Nanobody design against ribosomal silencing factor RsfS

The target was RsfS from Gammaproteobacteria, possibly a single domain of it: MQVEEIKSFINEKIDELKARDVLELDVSQKSSFTQCMLICSGNSKQHVRSIAKHVALEAKRSELEMVGIEGEDTGEWVLVDFGDVILHVMTDEQRDHYQIEKLWQ

The starting nanobody, numbered sequentially along its chain, was: QVQLQESGGGLVQAGGSLRLSCAASGITSSNYIAAWYRQTPGKQRERIAIINPIGTAVYVDSVKGRFTISRDDAKNTMYLQMNSLIPEDTAVYYCNLGVFTSSGPQNFWGRGTQVTVSS

Predicted complex (target, then binder):
């Protein structure tokens, strides 16, 4: 699956669970590899877990290769890694602490 | 200028261990995502481990259970502990930082360090 298809898949699934403040960043320009970050927020640790789990489960059902999912135990900042695209699901507290939106403004 | 320098590579026998270090200069905070990549001749670089600022790490299956990525933010240094090495781990290993800047995240790469695992 191409990077654009992976991004579209993730955006659809996070929208289904009402993820907020979606931010997309392309952090690599080299021809030998590509990296894209998708970042979104959940309302609580449980909401963050639910968003990340939904994406991971639906990726499995769609036979989309996933490198892994980590951080569910705390629910503060969960990574769902698809290789060329990495989804970050964060609580507002973590988002504010690292000021991700402010750094890109 | 952000600059990264890997060290700790070398020749090791199968079953052995190495600890790679990635020293970062020119950064002013721990606000970055860190990763290790490796590359064998004729192949694309492969991301094998990634770690975020709160310590959450993801590994590819081929190294899971054997390699551990970590970071020491006081020293601006990232590590890769490699245990139970096998000849297939032979590669040039690169560190990568995705540093959050006012212009968005920027990637910085080290020059790489050779790891050779003999049978």
């Amino acid at each position: 699956m191409q990077v654009e298809e992976i991004k579209s898949f993730i955006n659809e699934k996070i929208d289904e669970l009402k993820a907020r403040d979606v931010l997309e960043l392309d952090v690599s320009q080299k021809s030998s590899f590509t990296q894209c970050m998708l970042i979104c927020s959940g309302n609580s640790k449980q909401h963050v877990r639910s968003i990340a789990k939904h994406v991971a489960l639906e990726a499995k059902r769609s036979e989309l290769e996933m490198v892994g999912i980590e951080g569910e135990d705390t629910g503060e900042w969960v990574l769902v890694d698809f290789g060329d695209v990495i989804l970050h699901v964060m609580t507002d507290e973590q988002r504010d602490h690292y000021q991700i939106e402010k750094l890109w403004q | 200028q952000v600059q990264l320098q890997e060290s700790g590579g070398g020749l090791v026998q199968a079953g052995g261990s190495l600890r790679l270090s990635c020293a970062a200069s020119g950064i002013t905070s721990s606000n970055y995502i860190a990763a290790w990549y490796r590359q064998t001749p004729g192949k694309q670089r492969e991301r094998i481990a990634i770690i975020n600022p709160i310590g959450t790490a993801v590994y590819v299956d081929s190294v899971k259970g054997r390699f551990t990525i970590s970071r020491d933010d006081a020293k601006n240094t990232m590590y890769l502990q490699m245990n139970s090495l096998i000849p297939e781990d032979t590669a040039v290993y690169y560190c990568n930082l995705g540093v959050f800047t006012s212009s968005g995240p920027q990637n910085f790469w080290g020059r790489g360090t050779q790891v050779t695992v003999s049978s």

All structures and binding outcomes here were computed, and none was measured in an experiment.

1. N52A, in CDR2 of the starting design, was predicted to impair binding. The binder's Asn52 had rested against Trp77, on a strand of the target. Alanine removes the amide and offers less surface to an aromatic ring, and the variant could not be placed reliably on RsfS. The starting design remained the template, the best design so far and the basis for the next mutation.

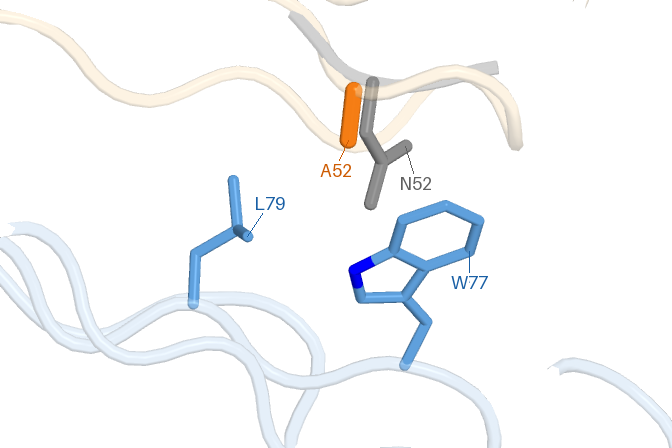
N52A is laid onto the template's pose near target Trp77 and Leu79, with the old side chain gray, the new one orange and target residues blue. In every panel, a dashed line is a polar contact in that particular model; the text goes by what most predictions agree on, which may be fewer bonds.

2. N52T also gave a predicted loss and was dropped. Threonine is polar, like asparagine, but it is shorter and branches next to the backbone. With no dependable model of the complex, one could only infer that polarity alone was insufficient beside the target's Trp77.

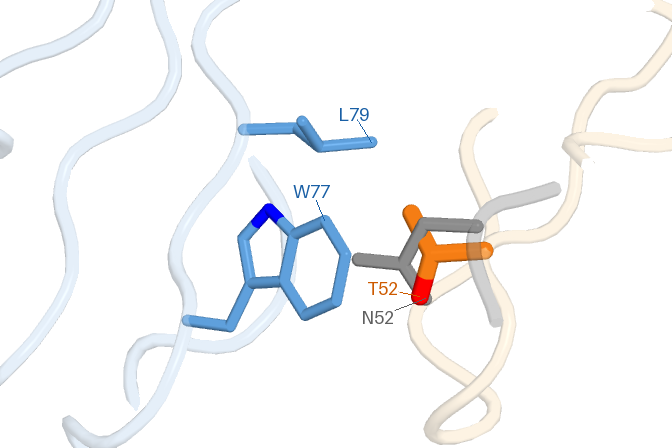
N52T is shown with target Trp77 and Leu79.

3. I33V in CDR1, combined with A57G in CDR2, was expected to hurt. The binder's Ile33 had leaned on the target's His88, while Ala57 only grazed the target's Glu70. Each mutation removes a methyl group, and glycine also loosens the backbone. The binding mode became uncertain, and neither change could be blamed individually.

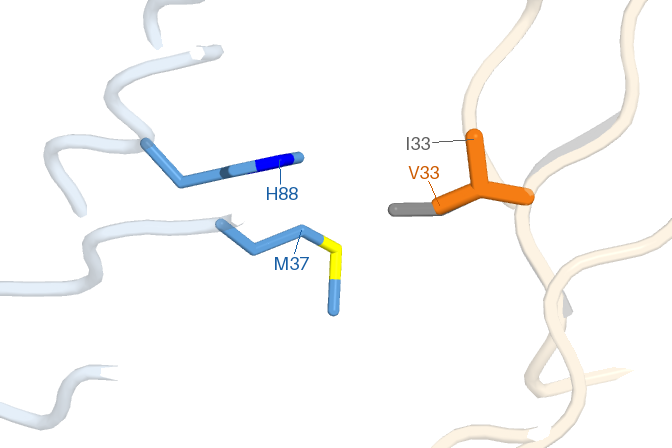
I33V is laid onto the template's pose beside target Met37 and His88.

4. A variant with I50N in CDR2 and P105K in CDR3 was predicted to bind worse and had no trustworthy pose. The binder's Ile50 had only skimmed the target's Asp81 and Ile86, but Pro105 had nestled against the target's Leu25, Val27 and Trp104. A flexible, charged lysine seems ill suited to that hydrophobic patch, although the polar asparagine may also have contributed.

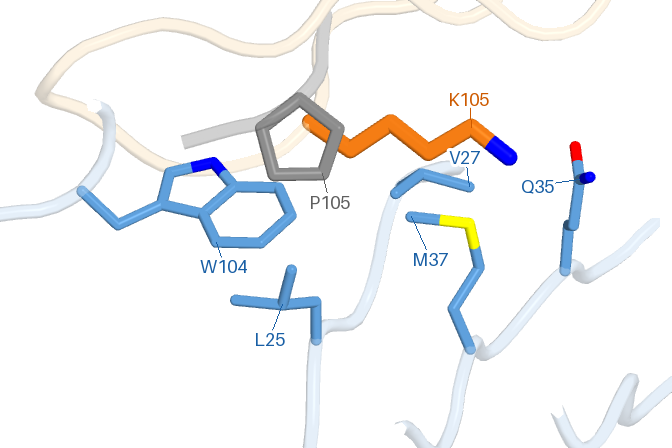
P105K is laid onto the template's pose among target Leu25, Val27, Gln35, Met37 and Trp104.

5. N31D, in CDR1, brought a predicted loss. The binder's Asn31 had lain against Tyr98, in a target helix, and hydrogen-bonded to its backbone. Aspartate has nearly the same shape but is charged and cannot donate a side-chain hydrogen bond. That may explain why no clear binding mode emerged.

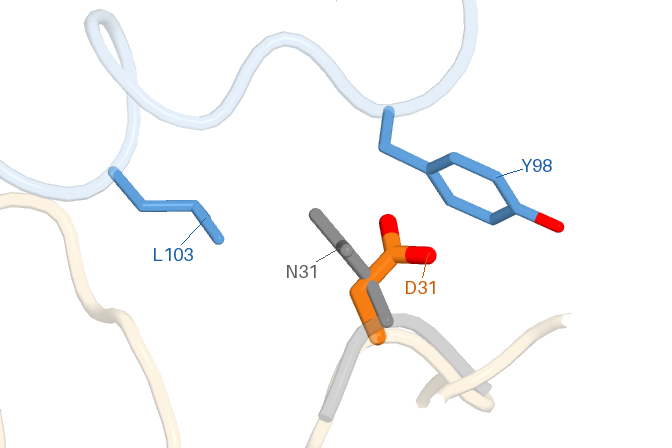
N31D is shown with target Tyr98 and Leu103.

6. N52Y was predicted to impair binding. In principle a tyrosine could stack with the target's Trp77, which the binder's Asn52 had contacted, but the variant found no convincing position. Since smaller residues had also fared worse, this site appeared to need a particular fit that extra bulk did not supply.

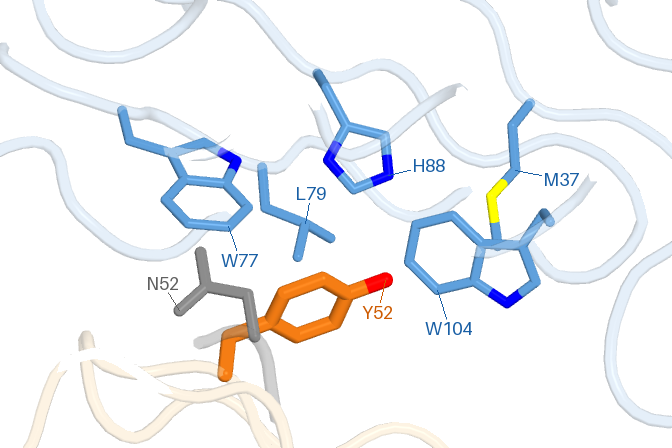
N52Y is shown with target Met37, Trp77, Leu79, His88 and Trp104.

7. With N96S, at the base of CDR3, the nanobody was predicted to bind worse. Its Asn96 had made only marginal contact with Gln35, in a target loop. The shorter serine left the pose unresolved, an effect that so faint a contact did not readily explain.

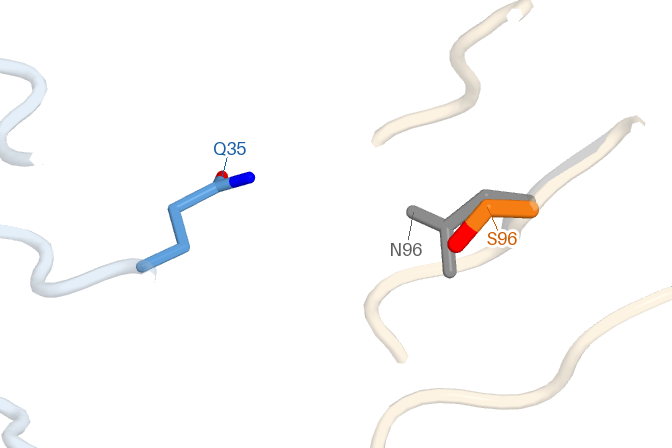
N96S is shown with target Gln35.

8. Pairing I54D in CDR2 with N107L in CDR3 was expected to hurt. The binder's Ile54 had sat against the target's Trp77 and Tyr98, and Asn107 had touched the target's Val27 and hydrogen-bonded to its backbone. The pair put a charge beside aromatic rings and removed a hydrogen-bonding amide. Either could account for the lack of a reliable pose.

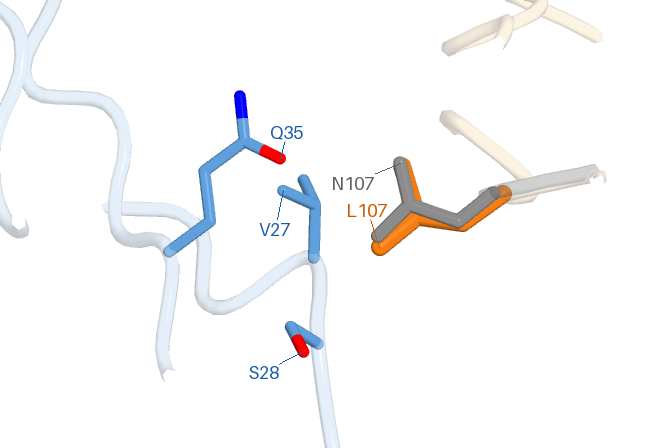
N107L is laid onto the template's pose near target Val27, Ser28 and Gln35.

9. F100L, in CDR3, produced a predicted loss. The binder's Phe100 had fitted against a hydrophobic cluster formed by the target's Met37, Leu103 and Trp104. Leucine is also hydrophobic, yet the complex could no longer be modelled with confidence, suggesting that the broad, flat ring mattered.

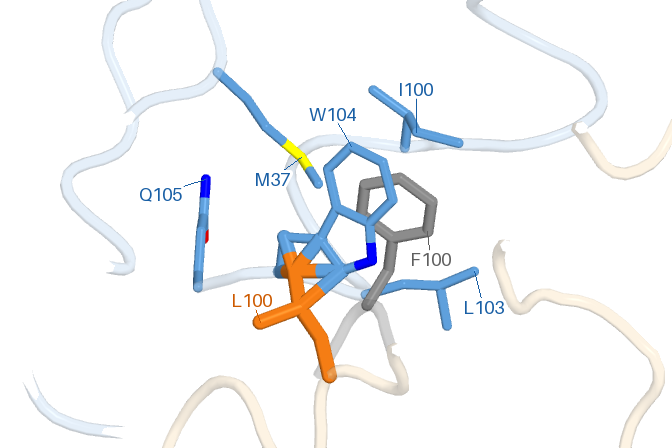
F100L is shown with target Met37, Ile100, Leu103, Trp104 and Gln105.

10. A57P was predicted to impair binding and left the nanobody's placement in doubt. The binder's Ala57 had scarcely reached the target's Glu70, so there was little direct contact to lose. Proline restricts the backbone and may have disturbed the neighboring CDR2 residues, which lay against the target's Glu70 and Leu79.

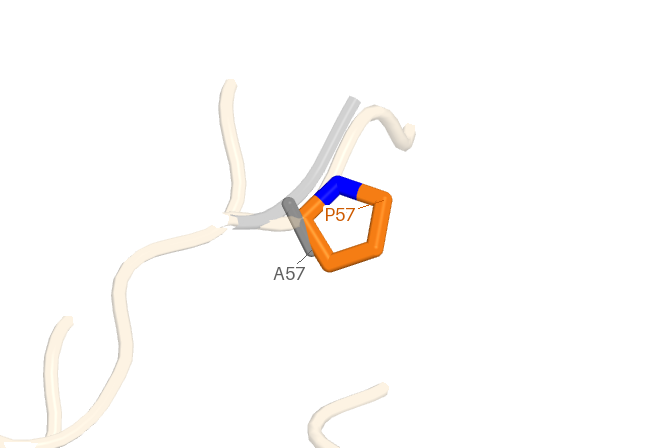
A57P is laid onto the template's pose, with no target residue close enough to draw.

11. N31Y was expected to hurt, and the starting design stayed as the template. The binder's small amide, which had bonded to the backbone of the target's Tyr98, gave way to a large ring, and no credible pose resulted. Together with N31D, this suggested a preference for a compact, neutral hydrogen-bond donor.

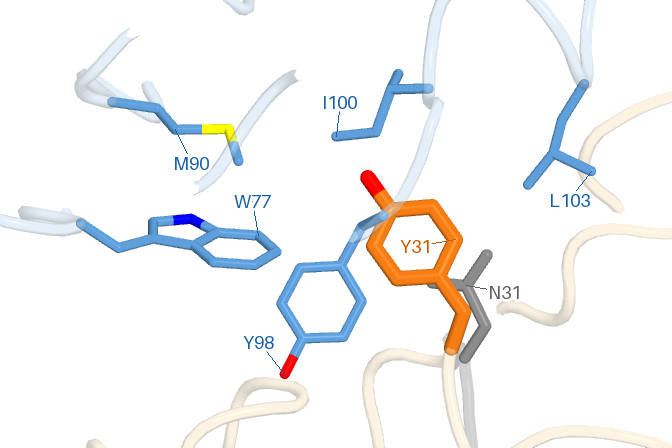
N31Y is shown with target Trp77, Met90, Tyr98, Ile100 and Leu103.

12. Y59L, in CDR2, gave a large predicted gain and became the template. Both tyrosine and leucine merely brushed the target's Val67. Elsewhere, the binder's Asn31 lost its hydrogen bond to the target's Tyr98, and Val58 lost contact with the target's Gly68. These contacts did not explain the improvement.

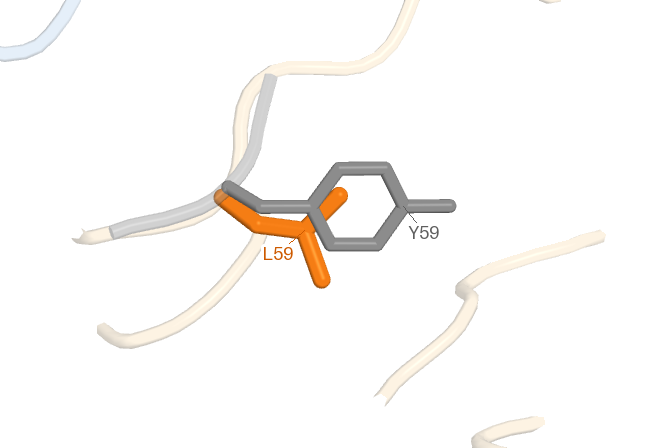
Y59L is shown, with no target residue close enough to draw.

13. I33T together with T56S, in CDR2, was predicted to bind far worse and could not be positioned reliably. In the new template, the binder's Ile33 lightly touched the target's Met37 and His88. Its Thr56 lay against the target's Glu70 and Leu79 and hydrogen-bonded to the backbone of Trp77. Both mutations reduced nonpolar surface, a plausible cause, but their separate effects were unknown.

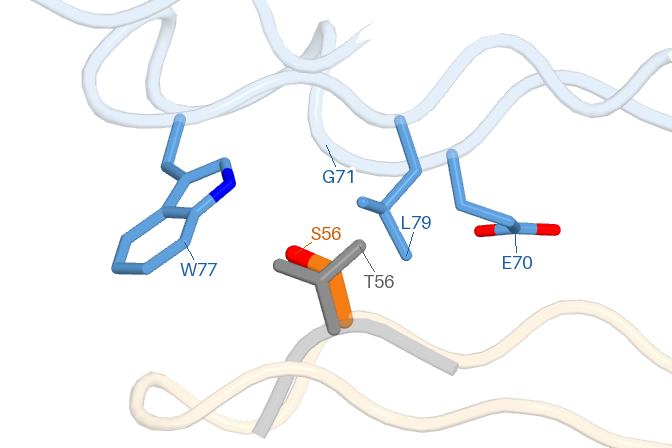
T56S is shown with target Glu70, Gly71, Trp77 and Leu79.

14. T56V was predicted to improve binding and was carried forward alongside Y59L. Valine keeps threonine's branched shape but has a methyl in place of the hydroxyl. It gave up the hydrogen bond to the target's Trp77, kept the contacts with Glu70 and Leu79, and added one with Gly71. The binder's Asn31 also regained its bond to the target's Tyr98, and Phe100 settled against the target's Met37. Nonpolar packing near the target's Leu79 seemed to be worth more than the lost bond.

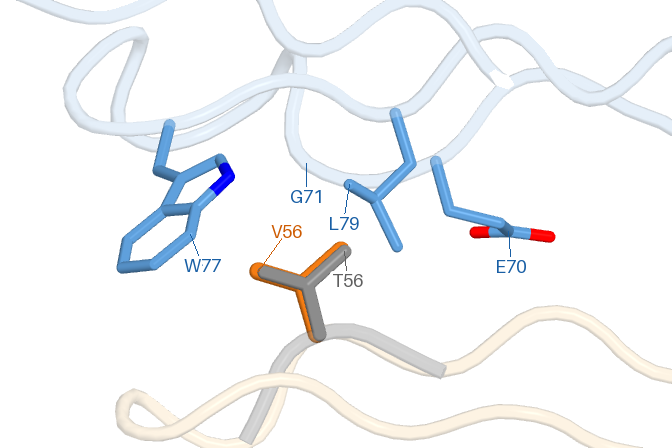
T56V is shown with target Glu70, Gly71, Trp77 and Leu79.

15. The reversion L59Y caused a large predicted loss, so the template kept Leu59. Either residue again only grazed the target's Val67. The binder even gained contacts, through Ile33 with the target's His88 and Val58 with its Gly68. The result agreed with round 12, and again the contacts offered no explanation.

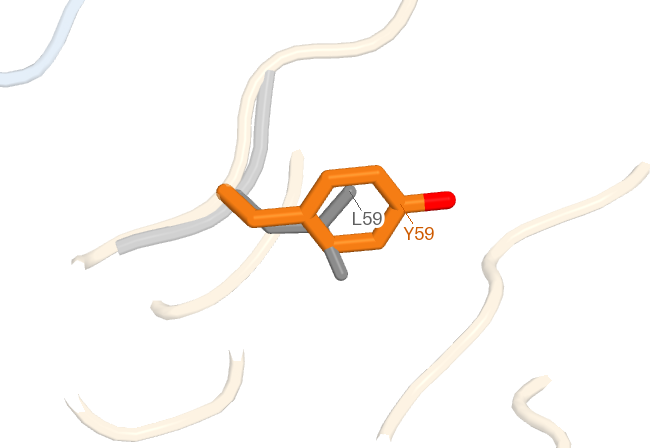
L59Y is shown, with no target residue close enough to draw.

16. L59Y combined with G98F, in CDR3, was predicted to bind better and became the template. The binder's Gly98 had made no consistent contact, whereas Phe98 reached the target's Val27 and Met37. Position 59 stayed peripheral. The binder's Asn107 gained a hydrogen bond to the target's Gln35, while Val58 lost contact with the target's Val67. Because L59Y alone had fared much worse, the credit went to G98F, whose ring probably filled unused hydrophobic space. The template now differed from the start by T56V and G98F.

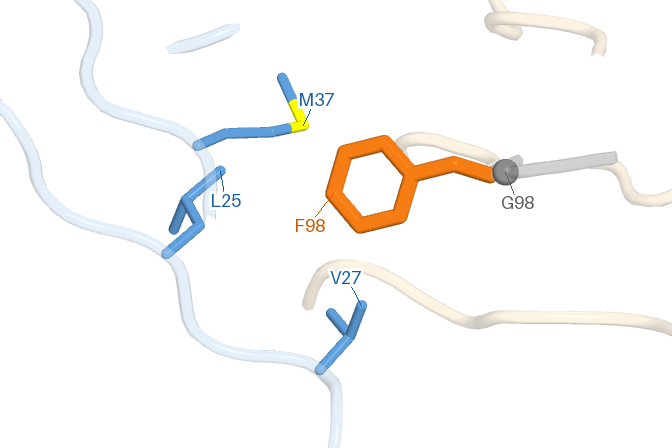
G98F is shown with target Leu25, Val27 and Met37.

17. N52S with N96S was predicted to impair binding severely. The binder's Ser52 still met the target's Trp77, but Ser96 lost the hydrogen bond that Asn96 made to the target's Gln35 in this template. The binder's Asn107 also lost its bond to Gln35, and Pro105 left the target's Val27. New contacts from the binder's Gln44, Arg47 and Ile50, with the target's Ser32, Gln35 and Ile86 respectively, did not compensate. The broken bonds were a plausible cause, consistent with round 7, though N52S may have shared the blame.

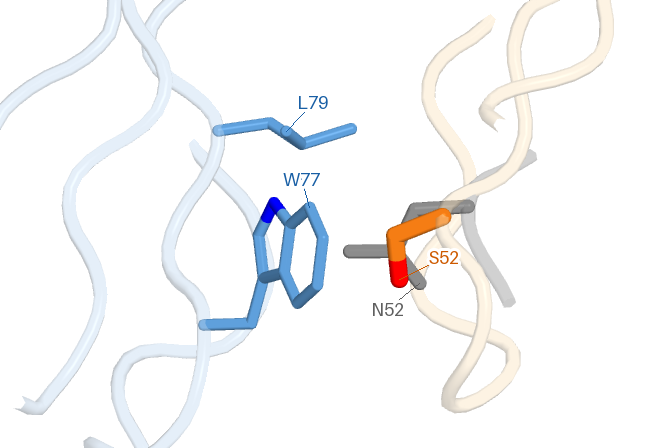
N52S is shown with target Trp77 and Leu79.

18. N52F led to a large predicted loss and was discarded. The binder's Asn52 had still rested on the target's Trp77, and with phenylalanine there no reliable pose remained. As with tyrosine, the ring may have been too bulky. No replacement tried at this position, small or large, had matched asparagine.

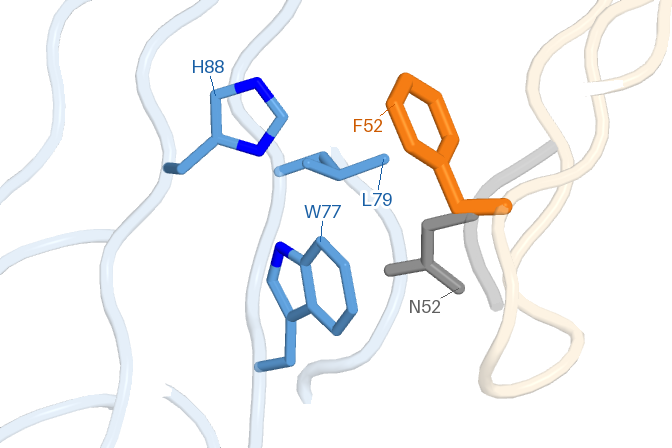
N52F is shown with target Trp77, Leu79 and His88.

19. N107V left predicted binding about the same, and the template kept Asn107. Valine traded the hydrogen bond to the target's Gln35 for nonpolar contact with its Val27. The binder's Ile33 also picked up the target's Trp77 and His88, and Phe100 picked up the target's Leu25. The new packing apparently balanced the lost bond.

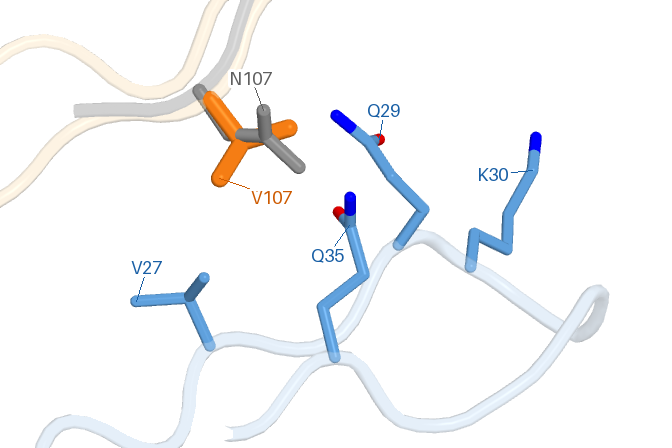
N107V is shown with target Val27, Gln29, Lys30 and Gln35.

The best design overall came from round 16 and carried T56V and G98F. It was predicted to bind far better than the starting nanobody, with a confidently modelled interface.

Its sequence was: QVQLQESGGGLVQAGGSLRLSCAASGITSSNYIAAWYRQTPGKQRERIAIINPIGVAVYVDSVKGRFTISRDDAKNTMYLQMNSLIPEDTAVYYCNLFVFTSSGPQNFWGRGTQVTVSS

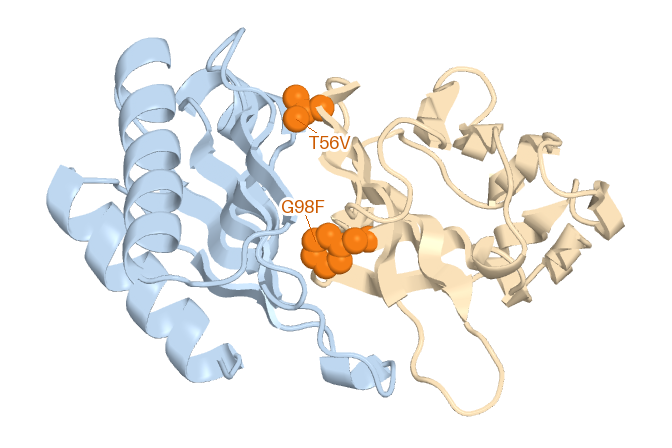
The final complex is shown with the target pale blue, the binder pale orange and the side chains that differ from the start as orange spheres.

The predictions favored hydrophobic coverage of two regions of RsfS. In one, the binder's Phe98, Phe100 and Pro105 together covered the target's Val27, Met37, Ile100, Leu103 and Trp104, with aromatic rings preferred at binder positions 98 and 100. In the other, the binder's Pro53 and Ile54 met the target's Trp77 and Tyr98, while Val56 and Val58 lay over its Glu70 and Leu79. A small, branched, nonpolar side chain suited position 56.

Compact amides were favored at binder positions 31, 52 and 96, facing the target's Tyr98, Trp77 and Gln35 respectively, whereas position 107 accepted asparagine or valine. The nanobody framework also contributed, though it was never varied: Arg47 formed a salt bridge with the target's Asp81, Tyr37 hydrogen-bonded to its Gln35, and Gln44, Arg45 and Trp109 gathered around its Phe33. Leucine was favored over tyrosine at binder position 59 for unclear reasons, but was never tried alongside Phe98.

The predictions argued against bulky rings at binder positions 31 and 52, a negative charge at 31, proline at 57, and smaller side chains at 52, 96 and 100. On the weaker evidence of paired mutations, they also discouraged trimming Ile33 or placing charges at 54 and 105, where the binder met the target's aromatic and aliphatic surfaces.